The target is a TetR family transcriptional regulator from Bradyrhizobium.

Target sequence: MREAARRAAVSPGAPFRHFPNRDALMAAVAEEAQRRFRAEIEVVLGQIPATDPLARFRAFGLAYLRWAMRNPAHFEIISTGRYFVHGSSAELTRDNAELVALTERMLADAAAQGLLRSTDLKRIQIAGRALVYGFARMNLDGHFPRWGVDEDEVERMAEEVIDLFIAGIAKPAP

Starting nanobody, numbered sequentially along the chain: QVQLVESGGGLVQPGRSLRLSCAASGYLSDFNYMAWYRQAPGKQRELVASIFDSGSTNYADSVKGRFTISRDNGKNTVYLQMNSLKPEDTAVYYCNVNFGEYWGQGTQVTVSS

Folding the sequences together gives this model.
Amino acid sequence: MREAARRAAVSPGAPFRHFPNRDALMAAVAEEAQRRFRAEIEVVLGQIPATDPLARFRAFGLAYLRWAMRNPAHFEIISTGRYFVHGSSAELTRDNAELVALTERMLADAAAQGLLRSTDLKRIQIAGRALVYGFARMNLDGHFPRWGVDEDEVERMAEEVIDLFIAGIAKPAP
Amino acid sequence: QVQLVESGGGLVQPGRSLRLSCAASGYLSDFNYMAWYRQAPGKQRELVASIFDSGSTNYADSVKGRFTISRDNGKNTVYLQMNSLKPEDTAVYYCNVNFGEYWGQGTQVTVSS
Repeated sequence: MREAARRAAVSPGAPFRHFPNRDALMAAVAEEAQRRFRAEIEVVLGQIPATDPLARFRAFGLAYLRWAMRNPAHFEIISTGRYFVHGSSAELTRDNAELVALTERMLADAAAQGLLRSTDLKRIQIAGRALVYGFARMNLDGHFPRWGVDEDEVERMAEEVIDLFIAGIAKPAP
Repeated sequence: QVQLVESGGGLVQPGRSLRLSCAASGYLSDFNYMAWYRQAPGKQRELVASIFDSGSTNYADSVKGRFTISRDNGKNTVYLQMNSLKPEDTAVYYCNVNFGEYWGQGTQVTVSS
């Protein structure tokens, strides 16, 4: 954890800063992690119209996985939840809640358009979160090579797993 | 129910400046994420700059140091100050809120001698 936080603080794109204590370091790491995640979302969602909410939901999940795979130290820090227990900034809490609300609107819009086979949106949301978090955690923990997924195949596998999930929640094509 | 109106585009010479603005209206009164994108003929739409209500910003590498995004939350308006304009900045510039949920109609910026 401490070494990962140090590597995260000096990563490309992070400004050089003095950190007076551990909480300040962890807050800076969380801020940079969220900035990078938002950059991934900007890349994928800027190309998908609001009228295609299921594609946007898929893209959000893929952006999360790409971010986690490209930023393993940041993902490790944020995924423990310890930062949020120790009083994360109001800005970070609000920003996280807004990203959650964005995915909720995507699912609600997809349901309103009749695109989902189930209207149990809470279950779908939890399942999607479990999938992307679990995939990212398995990658961070180094499980995939022994399961026959080489390092250069992981991003393709992430896309395929998300596509499997989307196919499972989407109404079949006529 | 959300309308975004861009203004401030036009034809300018290389090295000059323009300031774009985008006024948001409708029943939503709180836009955490606001951004400018641009699309040149025959190219994909690309991010130019983004800003959160916290003041946190992001810029495309091609515009860093030349462009500045800012916002006036009291007017629901986002601005793009474009300095040292180059011919490659020629594009239709689009205002965006909420990560692509709402887009403006676009304003043309042409940089030509």

All structures and binding effects described here are computed, not measured.

## Step 1: E101H

The replacement E101H, in the binder's CDR3, is predicted to weaken binding. Glu101 forms a salt bridge with target Arg105 and rests against both it and Leu102. With histidine, no reliable complex is predicted, plausibly because a mostly neutral ring cannot maintain the charge pair. The starting design remains the parent sequence.

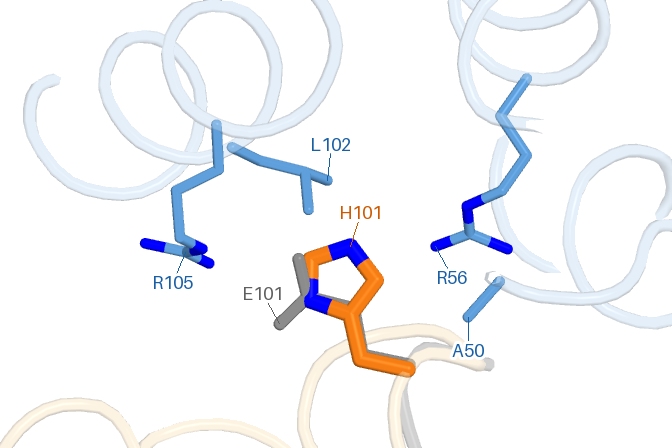
E101H laid onto the parent's pose near target Ala50, Arg56, Leu102 and Arg105, with the old side chain gray, the new one orange and target residues blue. Throughout, dashed lines are the polar contacts of just the one model drawn; the discussion ignores those that don't recur across predictions.

## Step 2: F31Y

F31Y, in CDR1, comes out behind in the prediction. The binder's Phe31 has no consistent contact with the target, yet adding a hydroxyl leaves the binder's placement uncertain. The contacts do not explain this result, and phenylalanine stays.

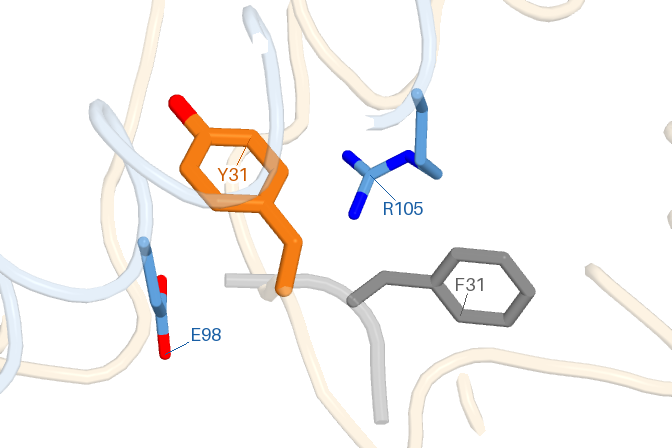
F31Y superimposed on the parent's pose, with target Glu98 and Arg105.

## Step 3: D53S

With D53S, in CDR2, predicted affinity rises sharply. The binder's Asp53 makes a salt bridge with target Arg94 but also lies near the negative charge of target Asp95. Ser53 has no steady contact of its own in this model.

Its neighbors, however, change partners. Binder Ser54 shifts its hydrogen bond from target Glu91 to Asp95, the backbone of binder Thr57 bonds to target Arg38, and binder Asn58 bonds to the backbone of target Arg35. Farther away, binder Glu101 loses its packing against target Leu102. A reasonable inference is that relieving repulsion lets CDR2 settle better, which outweighs the lost salt bridge. D53S enters the parent sequence.

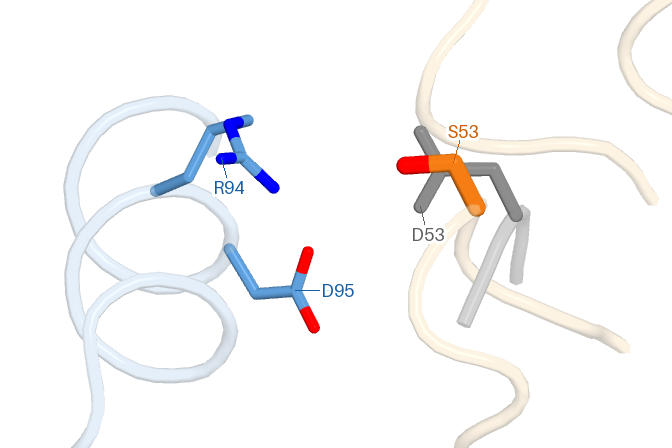
D53S beside target Arg94 and Asp95.

## Step 4: Y33R

Y33R, in CDR1, is predicted to be highly damaging. The binder's Tyr33 lies against target Arg38 and Glu42 and hydrogen-bonds to the latter. Arginine forms a salt bridge with Glu42 but gives up the Arg38 contact. Some packing appears elsewhere, while binder Arg45 and Ser54 lose hydrogen bonds. A neutral aromatic side chain may suit this patch because it can engage target residues of both charges.

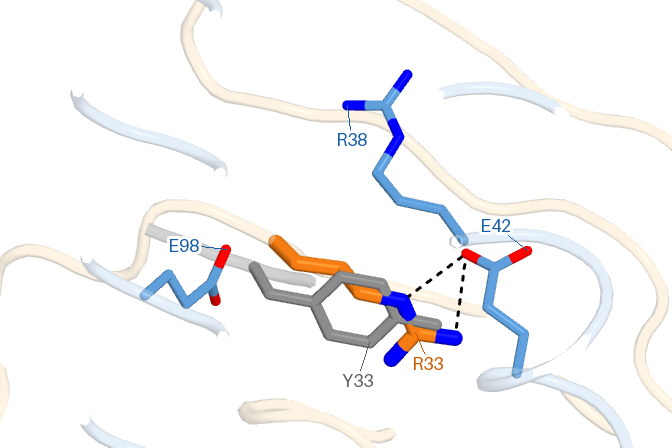
Y33R with target Arg38, Glu42 and Glu98.

## Step 5: E101L

Predicted affinity falls steeply with E101L. In the parent sequence, Glu101 of CDR3 still touches target Arg105 and pairs with its charge; the leucine variant cannot be placed on the target with confidence. Since neither histidine nor leucine substitutes for glutamate, the negative charge probably matters here.

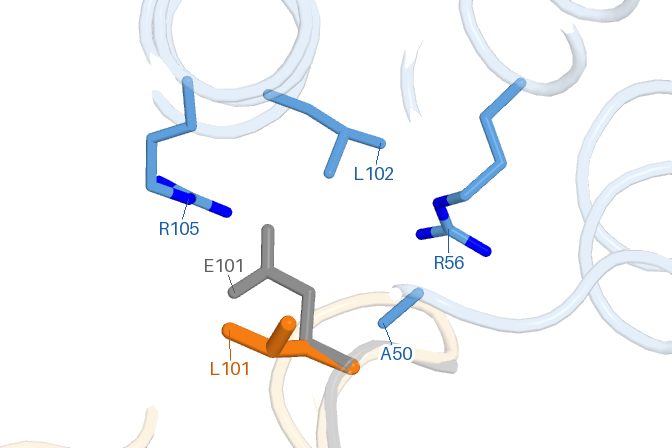
E101L overlaid on the parent's pose, near target Ala50, Arg56, Leu102 and Arg105.

## Step 6: N98R

N98R, in CDR3, is predicted to strengthen binding. The binder's Asn98 only grazes target Arg56, Leu102 and Arg105. Arginine packs against Arg105, and binder Phe52 gains contact with target Glu98.

This brings two positive charges close together. Arginines have long chains and flat guanidinium groups that can lie against one another, so the added packing may outweigh the repulsion. The parent sequence now carries D53S and N98R.

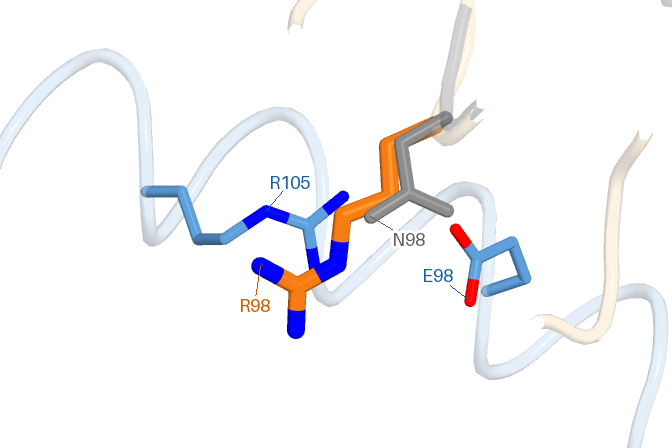
N98R next to target Glu98 and Arg105.

## Step 7: S56G

The CDR2 replacement S56G is predicted to be deleterious. The binder's Ser56 hydrogen-bonds to target Arg38, and glycine still bonds to that residue through its backbone. The contacts therefore change little; losing the hydroxyl or making the loop more flexible may account for the cost.

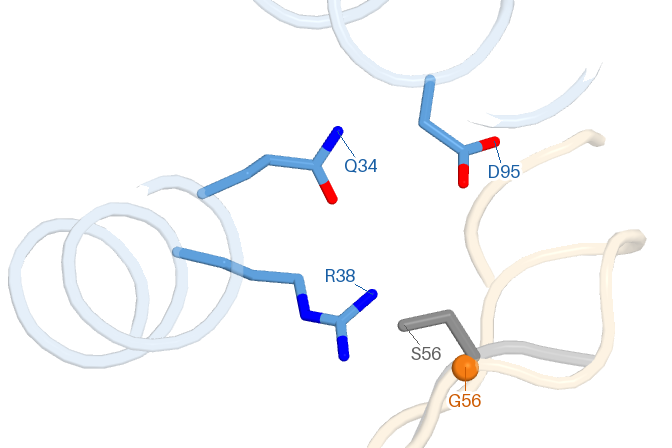
S56G with target Gln34, Arg38 and Asp95.

## Step 8: S54I

S54I, also in CDR2, comes out far behind in the prediction. The binder's Ser54 sits against target Glu91 and hydrogen-bonds to target Asp95, whereas isoleucine yields no dependable binding geometry. A branched hydrocarbon cannot supply that bond and probably fits poorly beside these carboxylates.

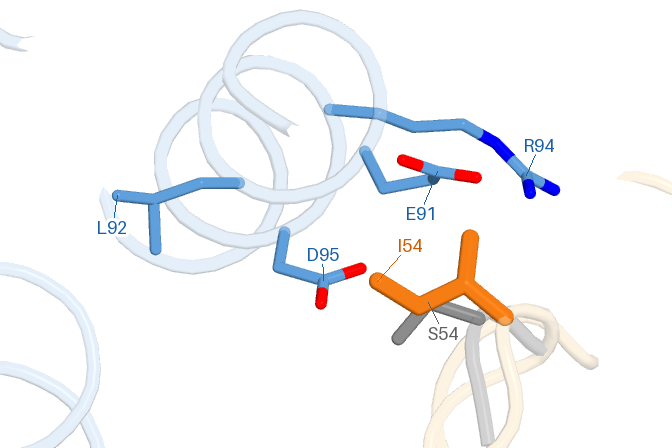
S54I placed on the parent's pose, among target Glu91, Leu92, Arg94 and Asp95.

## Step 9: R98E

R98E is predicted to weaken binding greatly. The binder's Arg98 lies against target Arg105, so charge alone would suggest glutamate as a better partner. Instead, the model finds no convincing arrangement of the complex. The shorter side chain may lose the packing, or its charge may be unwelcome near target Glu98.

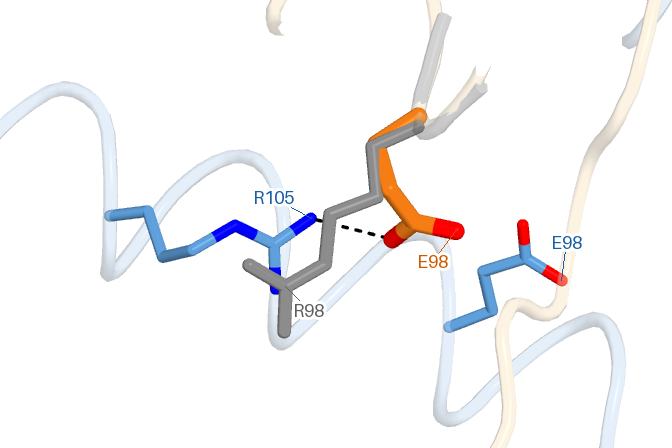
Binder replacement R98E, with target Glu98 and Arg105.

## Step 10: N58D

With N58D, in CDR2, predicted affinity falls a long way. The binder's Asn58 rests on target Arg35 and hydrogen-bonds to its side chain, its backbone and target Glu42. Aspartate keeps none of these contacts. Binder Tyr33 also loses its packing against target Arg38, and binder Ser53 loses a hydrogen bond that it makes to target Arg94 in the current parent sequence.

Asparagine and aspartate are nearly the same shape, but the amide can donate hydrogen bonds. Exchanging it for a negative charge near Glu42 is the likely problem.

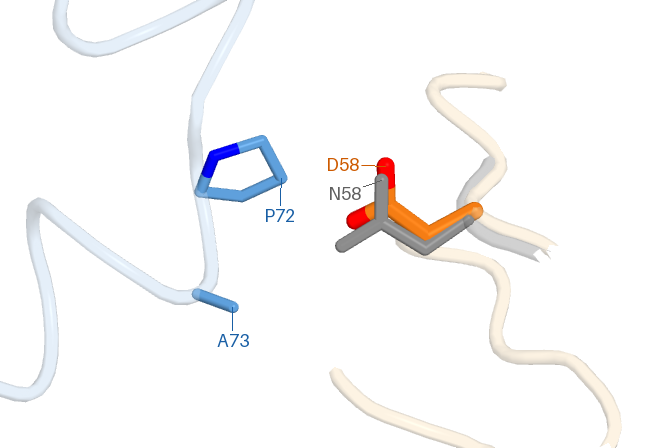
N58D with the parent binder laid onto the new pose, showing target Pro72 and Ala73.

## Step 11: S54M

S54M is predicted to be strongly deleterious. It removes the hydroxyl that links binder Ser54 to target Asp95, and no trustworthy pose emerges. Flexible methionine fares much like isoleucine, which suggests that bulk or lost polarity matters more than branching.

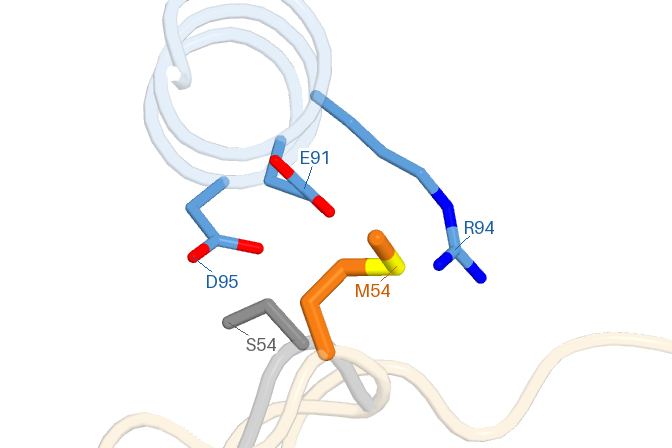
S54M set onto the parent's pose, beside target Glu91, Arg94 and Asp95.

## Step 12: F99S

In CDR3, F99S is predicted to be severely damaging. The binder's Phe99 nestles among target Arg38, Ile41, Glu42, Leu99 and Leu102, while its backbone hydrogen-bonds to target Arg56. The serine variant has no well-defined position on the target. The ring appears to be a hydrophobic anchor, covering a surface that a small polar residue cannot.

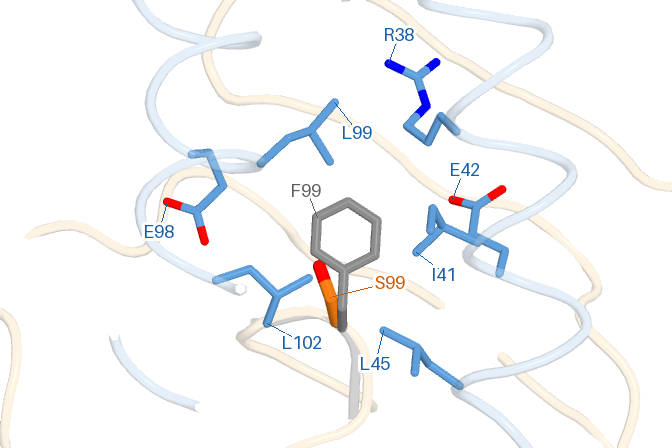
F99S laid onto the parent's pose, with target Arg38, Ile41, Glu42, Leu45, Glu98, Leu99 and Leu102.

## Step 13: S54E

S54E comes out behind the parent sequence in the prediction. Glutamate preserves serine's packing against target Glu91, but trades the hydrogen bond to target Asp95 for a close approach of like charges. Binder Asn32 and Glu101 gain contacts, while binder Tyr33 and Phe52 lose some packing. As with aspartate at binder position 53, an acid near Asp95 seems unfavorable, though it costs less than the hydrophobic replacements of Ser54.

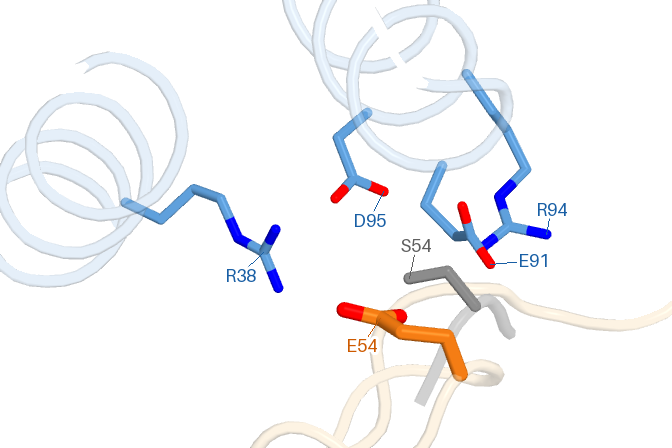
S54E near target Arg38, Glu91, Arg94 and Asp95.

## Step 14: R98G

Predicted affinity falls markedly with R98G. Glycine loses arginine's packing against target Arg105 and only brushes target Arg56 and Leu102. Binder Asn32 and Glu101 gain packing, but binder Tyr33 parts from target Arg38 and binder Asn58 loses its bond to the backbone of target Arg35. Arginine leads asparagine, glutamate and glycine here, consistent with a benefit from its reach and broad end group.

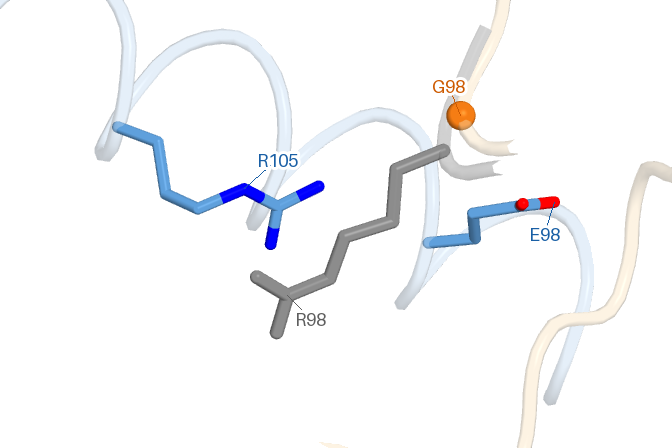
R98G facing target Glu98 and Arg105.

## Step 15: S56Q

S56Q is predicted to weaken binding substantially. The binder's Ser56 bonds to target Arg38, and although glutamine can also form hydrogen bonds, its complex cannot be modelled reliably. Taken with the glycine result, this suggests that the position favors a short polar side chain.

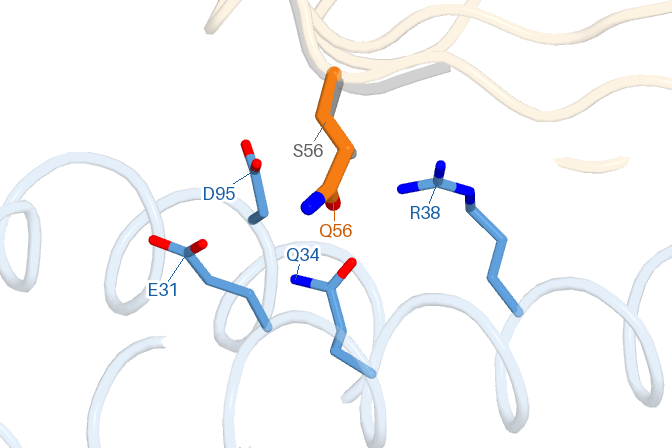
S56Q superimposed on the parent's pose, with target Glu31, Gln34, Arg38 and Asp95.

## Step 16: Y33D

Y33D is predicted to be damaging. Tyrosine's packing against target Arg38 and Glu42 disappears, as does its hydrogen bond, leaving a negative charge near Glu42. Binder Asn32, Ser53 and Asn58 also lose hydrogen bonds. Neither charge tried here replaces tyrosine, which points to the value of its ring and hydroxyl. The parent sequence is unchanged.

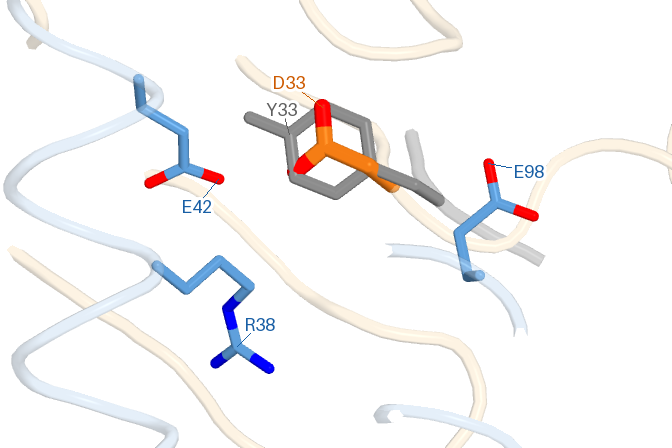
Y33D with target Arg38, Glu42 and Glu98.

## What the predictions favor

The best design carries D53S and N98R, has a confidently modelled interface, and comes out far ahead of the start in predicted binding.

Final sequence: QVQLVESGGGLVQPGRSLRLSCAASGYLSDFNYMAWYRQAPGKQRELVASIFSSGSTNYADSVKGRFTISRDNGKNTVYLQMNSLKPEDTAVYYCNVRFGEYWGQGTQVTVSS

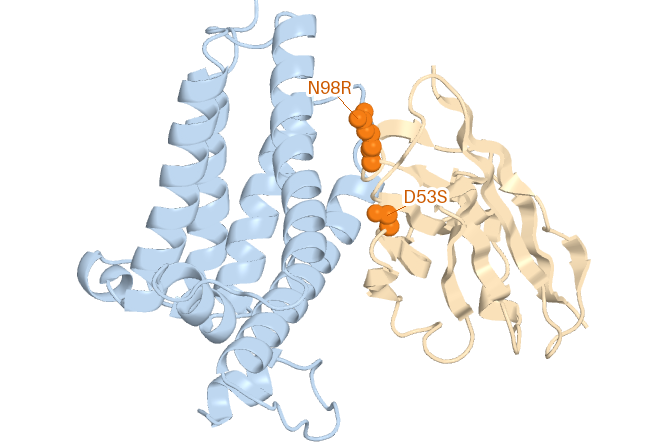
The whole final complex, with the target pale blue, the binder pale orange and the side chains from D53S and N98R as orange spheres.

In CDR3, the predictions favor an aromatic anchor, Phe99, on the hydrophobic patch of target Ile41, Leu99 and Leu102. Nearby, target Arg105 is best met by a long arginine at binder position 98 for packing and a glutamate at 101 for a salt bridge.

In CDR2, they favor small, neutral, polar side chains: serine at 53, 54 and 56 and asparagine at 58, bonding to target Arg94, Asp95, Arg38, Arg35 and Glu42. In CDR1, they favor Tyr33 against target Arg38 and Glu42, and Phe31 for reasons the contacts leave open. Binder Phe52 and framework residues such as Tyr37, Leu47 and Trp103 also touch the target, but their preferences are untested.

The changes to avoid, by these predictions, are acids at binder positions 53, 54, 58 and 98, either charge at 33, larger side chains at 54 and 56, glycine at 56 or 98, and loss of the ring at 99 or the charge at 101. A possible salt bridge should be weighed against neighboring charges and the packing it would displace.